# Fitting a nanobody to a SmpA/OmlA lipoprotein

A tyrosine sits on a strand of the target, a SmpA/OmlA domain-containing lipoprotein from Flavobacteriaceae, in a site that also includes a helix and acidic loops. The binder is a 120-residue nanobody.

Target sequence: MKKIFYTNFFLFILLISCSKANQENFEDLKKIETGMEVKKVLSIMRNDPINVKRAPWNDSLFIYYFSSPAAASDHYKIIFKEEDSTVIEINFGD

Starting nanobody: QVQLVESGGGLVQPGGSLRLSCAASGFTISDHIMSWVRQAPGEGFEWVSSILRRGSTLDGDSAKGRFTTSRDDAKNTLYLQMSNLQPEDTGVYYCATSTVVGVVSRIHSWGQGTQVTVSS

Predicted complex (target, then binder):
């Protein structure tokens, strides 16, 4: 009886983790290069960011987060310099 | 001529709600990143929220869970629904266009602002 409930819960989790946006973000993130302007980054990424934060270790940096599989300990992210809004780091999580 | 006109500010008690509007003319708001930015008395500018061209919204830390940004493309109008307002939310609220989400130094065009005062 609990098997049916766990099967439905497992299918629900799989649907969330297999989202089209996660796969597209992975493919698009590979096309991003350091020094790239944020406007170009947003044209390459097919999906919008899910969050934007100032970097907690450096007030001169801001971070765009993109959806990623639930198993990742961190979201996909791109880190920009505020001064010129160019990429300094690309991170696939962790 | 490009214009952004904010309205809907006022005096409200703590815990209250307000809805801000920003009427845009001279351009189509769905073609741009549109942002709400505020300035508390004696403070710098703080990014509140943005709506991206595709309609996704992103919230600054102060807005999460309390404020909702939306857009009516037919009216070319941006909205900020604020709830559970606190004295810390007092300030002038600006509607803006920008090239970058969440970065006040990259704001391209500003409205004149609308005052929000939260006080008992």
């Amino acid at each position: 009886m609990k098997k049916i409930f766990y099967t439905n819960f497992f299918l629900f989790i799989l649907l969330i983790s297999c989202s089209k946006a996660n796969q597209e973000n992975f493919e698009d993130l590979k096309k991003i290069e350091t020094g790239m302007e944020v406007k170009k980054v947003l044209s390459i990424m097919r999906n919008d960011p899910i969050n934007v934060k100032r970097a907690p270790w450096n007030d001169s940096l801001f971070i765009y987060y993109f959806s990623s599989p639930a198993a990742a300990s961190d979201h996909y992210k791109i880190i920009f310099k505020e001064e010129d809004s160019t990429v300094i780091e690309i991170n696939f999580g962790d | 001529q490009v214009q952004l006109v904010e309205s809907g500010g006022g005096l409200v008690q703590p815990g209250g709600s307000l809805r801000l509007s920003c009427a845009a003319s001279g351009f189509t708001i769905s073609d741009h990143i549109m942002s709400w930015v505020r300035q508390a008395p004696g403070e710098g500018f703080e990014w509140v929220s943005s709506i991206l061209r595709r309609g996704s919204t992103l919230d600054g830390d102060s807005a999460k869970g309390r404020f909702t940004t939306s857009r009516d493309d037919a009216k070319n109008t941006l909205y900020l629904q604020m709830s559970n307002l606190q004295p810390e939310d007092t300030g002038v609220y600006y509607c803006a266009t920008s090239t970058v989400v969440g970065v006040v130094s990259r704001i391209h065009s500003w409205g004149q602002g609308t005052q929000v005062t939260v006080s008992s």

All structures and outcomes here come from comparing computed predictions, not from measurements. Each mutant is built on and judged against the reference, the best design so far. Numbering is sequential along each chain rather than by an antibody scheme, and residues belong to the nanobody unless marked as the target's.

## T99->D

Problem: Could you check whether T99->D gives the target a stronger partner than the starting design?

Solution: Yes, a stronger partner is predicted. The start has no reliable pose, whereas D99 in CDR3 grazes target helix residues V38, K39 and L42. Attraction between the acid and the lysine may help. This mutant becomes the reference.

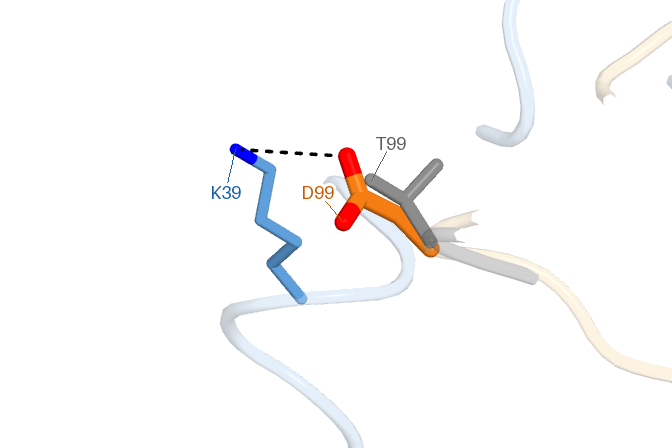
T99->D beside target K39, with the old side chain gray, the new one orange and target residues blue. Only one of the repeated predictions is pictured each time, with dashes for its possible hydrogen bonds; the text goes by what most predictions agree on, which may be fewer bonds.

## S105->N

Problem: Can I order S105->N without worrying about losing binding?

Solution: No, predicted binding drops. S105 in CDR3 hydrogen-bonds to target E82, and with asparagine the pose becomes uncertain. The longer amide may not fit where the small hydroxyl does. S105 stays.

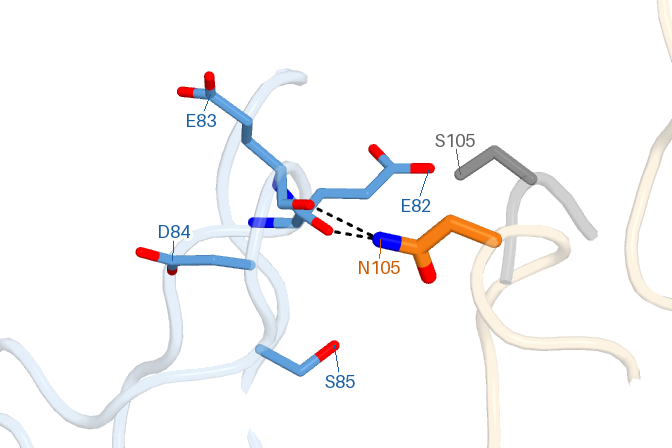
S105->N with target E82, E83, D84 and S85.

## I33->Y and D99->T

Problem: Do I33->Y and D99->T make this binder stickier?

Solution: No, it is modelled as far less sticky. I33 in CDR1 brushes target L42, on the helix that D99 grazes, but the mutant has no dependable placement. Undoing the helpful aspartate probably contributes, while the tyrosine's share is unclear. Neither change is kept.

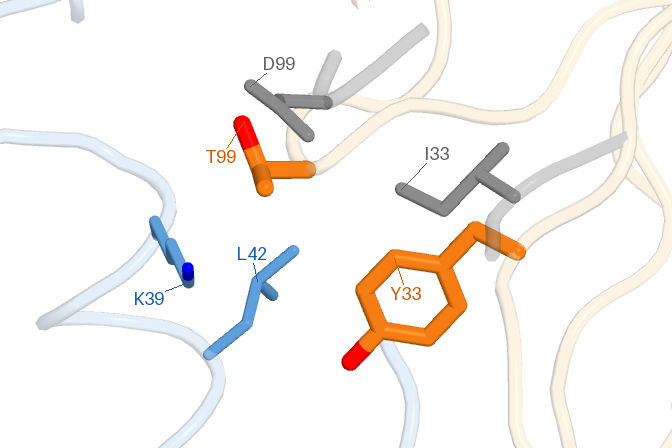
D99->T and I33->Y with target K39 and L42.

## R106->K and H108->D

Problem: Do R106->K and H108->D give the target a stronger partner?

Solution: Yes, the computed partnership is stronger. In CDR3, R106 hydrogen-bonds to target S85 and the E83 backbone and rests against target D84. K106 instead bonds to the backbones of target E82 and E83 and leans on E82, keeping a positive charge at this acidic loop. Position 108 makes no lasting contact either way. Both changes carry forward, and neither can be credited alone.

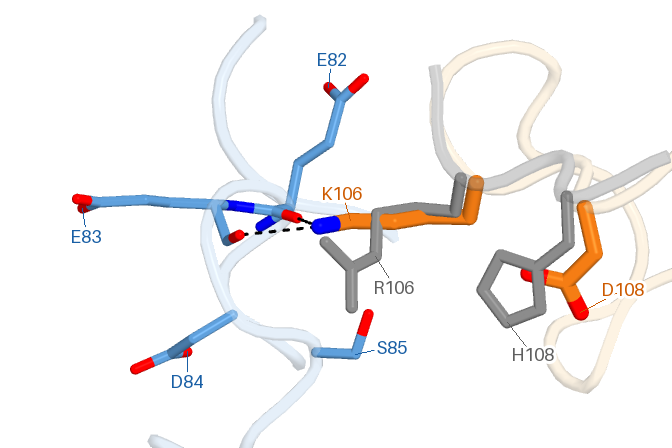
R106->K and H108->D with target E82 through S85.

## L58->A

Problem: Can I order L58->A and expect to keep binding?

Solution: No, binding is predicted to fall sharply. L58 in CDR2 lies against target P49 and I50. Alanine is probably too short to cover this nonpolar patch, and no convincing pose remains. L58 stays.

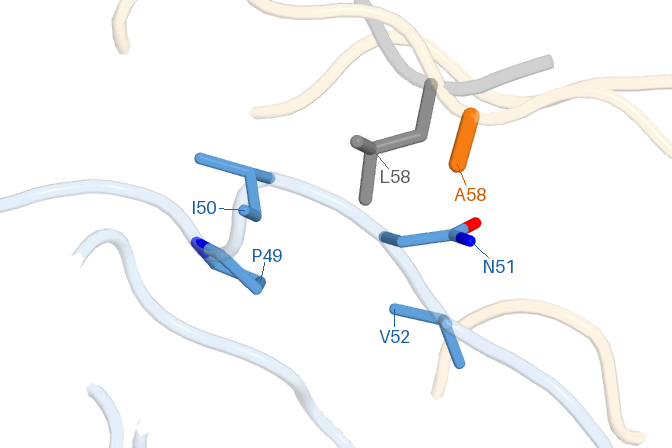
L58->A with target P49, I50, N51 and V52.

## V103->T

Problem: Does V103->T make the nanobody stickier?

Solution: No, it is predicted to be much less sticky. Both CDR3 side chains touch target F62 and E82. Threonine adds a hydrogen bond to E82 and CDR2 gains contacts, but S105 and K106 lose their hold on that glutamate. The hydroxyl may compete with its neighbours while suiting the aromatic ring poorly. V103 stays.

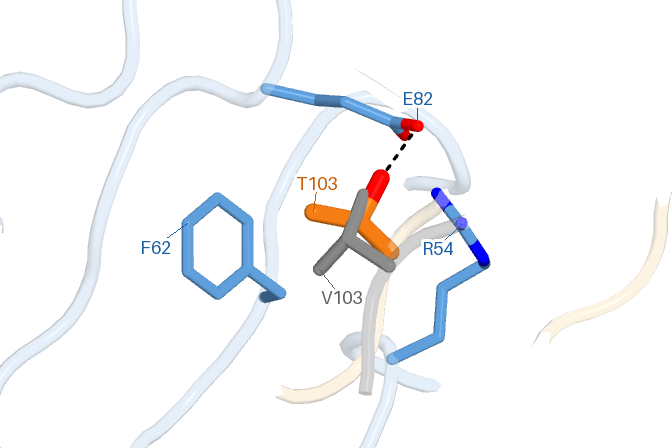
V103->T with target R54, F62 and E82.

## V100->L

Problem: Could you check whether V100->L makes a stronger partner than the reference?

Solution: No, a far weaker one is expected. V100 in CDR3 nestles against target V38 and F62. Leucine keeps both contacts and also reaches target S85. The contacts do not explain the loss, though crowding is possible. V100 stays.

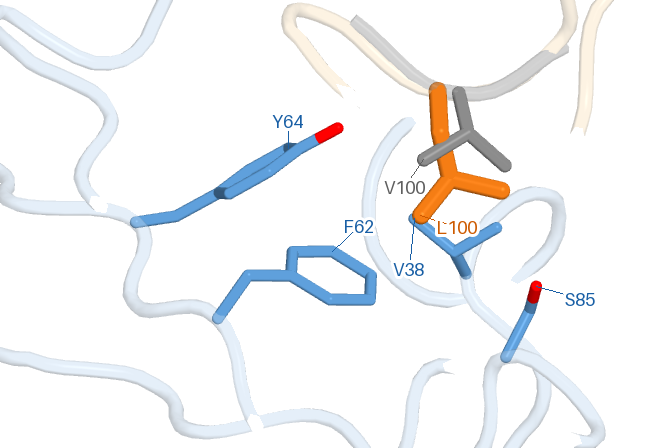
V100->L with target V38, F62, Y64 and S85.

## D99->I

Problem: Can I order D99->I without risking binding?

Solution: No, modelled binding drops steeply. In the current reference, D99 rests against target K39, while isoleucine makes no lasting contact. V100 also trades target V38 for Y64, and V101 loses its packing on that tyrosine. The acid may help position CDR3, so it stays.

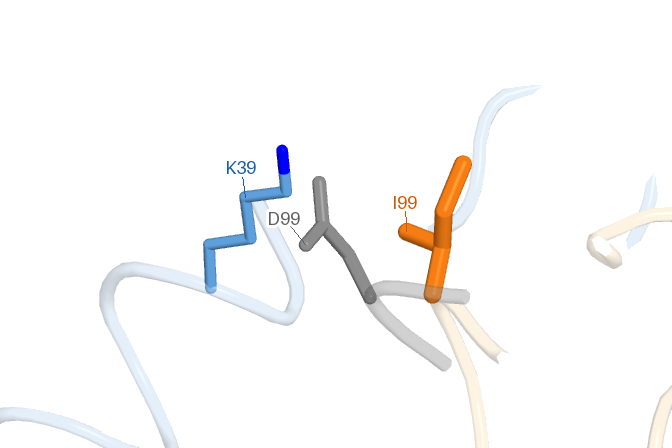
D99->I with target K39.

## L52->F

Problem: Does L52->F make this binder stickier?

Solution: No, it is computed to be far less sticky. Either CDR2 residue contacts target D48 and P49, but with phenylalanine L58 slides from target P49 toward N51 and V52, R54 switches backbone partners, and V101 loses packing against target Y64. The bulkier ring may nudge the interface out of place. L52 stays.

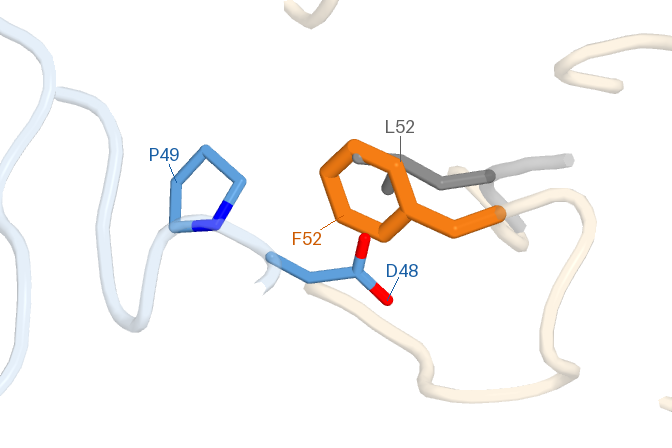
L52->F with target D48 and P49.

## V101->P

Problem: Does V101->P give the target a stronger partner?

Solution: Yes, a stronger one is predicted. This CDR3 position keeps its packing and backbone hydrogen bond with target Y64, while exchanging target V52 for L42. Elsewhere, R54 bonds to the backbone of target R46, and L58 and K64 reach target N51, although K106 stops leaning on target E82. Proline may stiffen the loop in a suitable shape. This mutant becomes the reference.

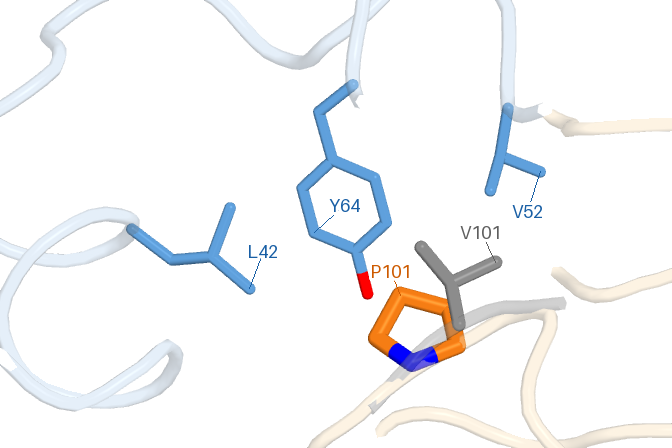
V101->P with target L42, V52 and Y64.

## L52->Y and K106->H

Problem: Can I order L52->Y with K106->H without losing binding?

Solution: No, a large drop is expected. Y52 adds a hydrogen bond to the backbone of target P49, but R54 and S56 lose contacts around target D48. H106 leaves the backbones of target E82 and E83 for S85. Aromatic bulk or the lost lysine could be responsible, and neither change is kept.

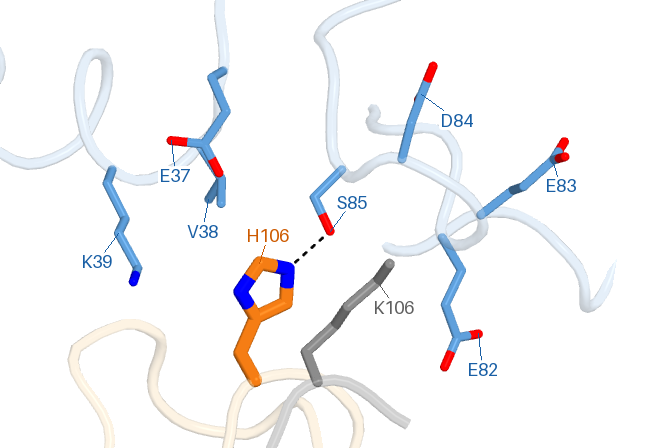
K106->H with target E37 through K39 and E82 through S85.

## S56->R

Problem: Does S56->R make the nanobody stickier?

Solution: No, it is modelled as much less sticky. S56 in CDR2 hydrogen-bonds to target D48. Arginine touches target D48 and I50 without that bond, and K64 loses its bond to target N51. A short, well-placed donor seems more useful here than an opposite charge. S56 stays.

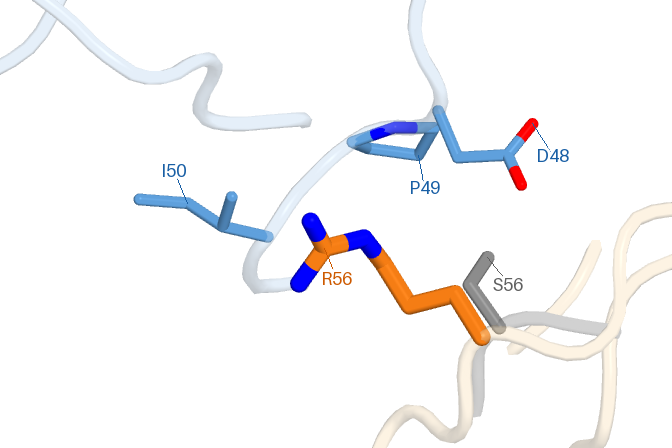
S56->R with target D48, P49 and I50.

## R54->K and S105->D

Problem: Could you check whether R54->K with S105->D makes a stronger partner?

Solution: No, the prediction is a far weaker one, with no trustworthy pose. R54 in CDR2 forms a salt bridge with target D48 and bonds to the backbone of target R46, a combination lysine may struggle to match. D105 puts an acid where serine bonds to target E82, inviting repulsion. Either could matter, and both are dropped.

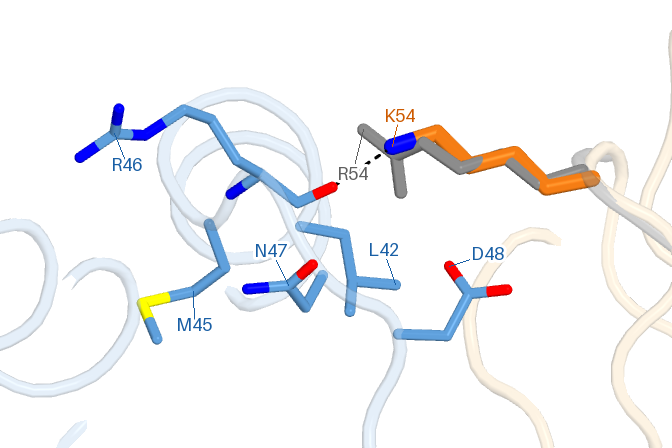
R54->K with target L42 and M45 through D48.

## H32->K

Problem: Can I order H32->K without worrying about binding?

Solution: Yes, predicted binding holds about steady. Neither side chain at this CDR1 position stays in contact with the target, which probably explains the tolerance, although R54 loses its bond to the backbone of target R46. The reference is unchanged.

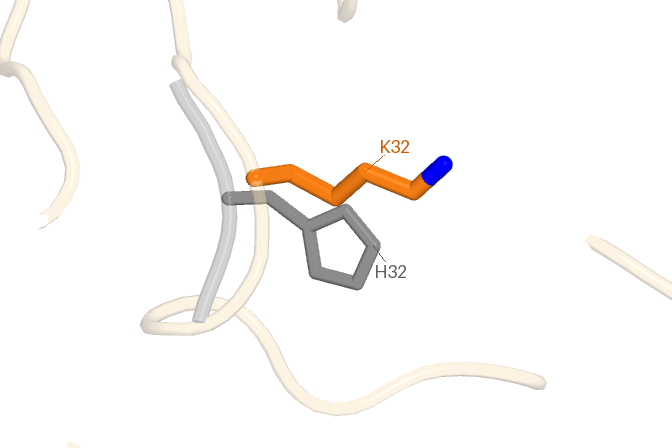
H32->K, with no target residue near enough to draw.

## P101->R

Problem: Does P101->R make this binder stickier?

Solution: No, it is predicted to be far less sticky. P101 fits against target L42 and Y64, whereas the arginine mutant finds no reliable pose. A long, charged chain probably suits this largely nonpolar spot less than compact proline or valine. P101 stays.

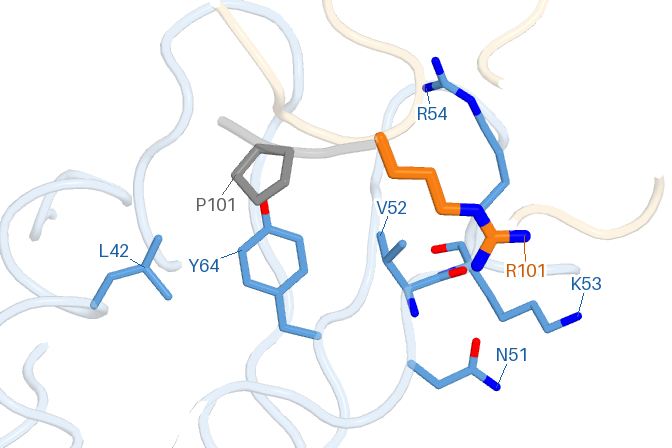
P101->R laid onto the earlier design's pose, with target residues including L42, V52 and Y64.

## I33->M and K106->L

Problem: Do I33->M and K106->L give the target a stronger partner?

Solution: No, a much weaker one is computed. M33 loses the faint contact with target L42, and L106 lies against target S85, its side chain unable to bond to the loop's backbone. R54 and S56 also lose interactions with target D48. The lost lysine is a plausible cause but is not isolated. Neither change is kept.

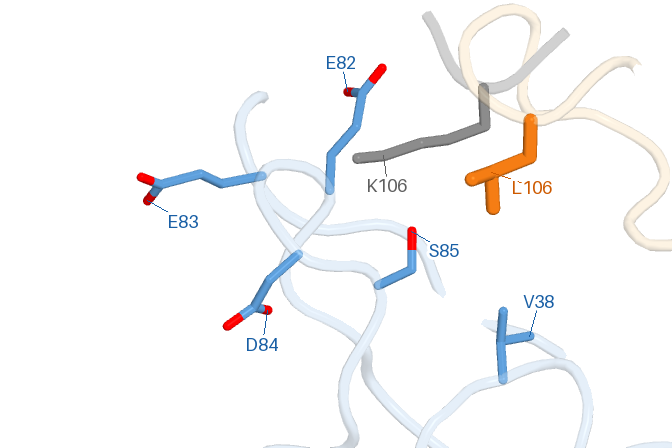
K106->L with target V38 and E82 through S85.

## What this target wants

The best design carries T99->D, V101->P, R106->K and H108->D. It is predicted to bind far better than the start, with a confidently modelled interface.

Final nanobody: QVQLVESGGGLVQPGGSLRLSCAASGFTISDHIMSWVRQAPGEGFEWVSSILRRGSTLDGDSAKGRFTTSRDDAKNTLYLQMSNLQPEDTGVYYCATSDVPGVVSKIDSWGQGTQVTVSS

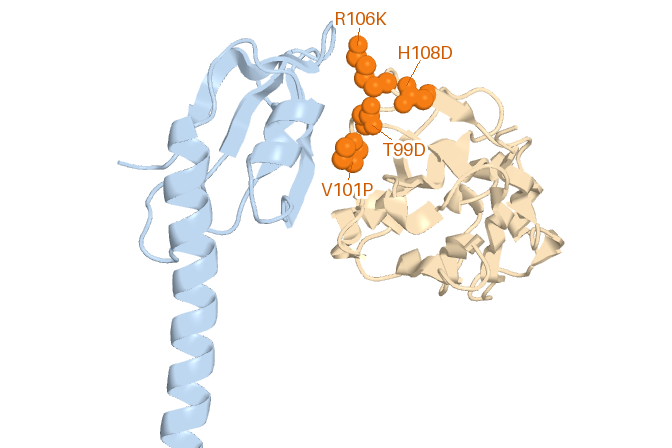
The final complex, with the target pale blue, the binder pale orange and changed side chains as orange spheres.

In CDR3, the predictions favor compact nonpolar residues, V100, P101 and V103, against target V38, L42, F62 and Y64. Around them, acidic D99 forms a salt bridge with target K39, while small S105 and positive K106 hydrogen-bond to the target's E82 loop.

In CDR2, they favor R54 and S56 as donors to target D48, with leucines at 52 and 58 against target P49. Framework W47, D61 and K64 meet target V52, K53 and N51 respectively, though no mutant tests them.

The predictions argue against extra bulk at 52, 56, 100 and 105, trimming 58, polar side chains at 101 and 103, and removing the acid at 99. They also counsel against adding a hydrogen bond at the expense of its neighbours' contacts.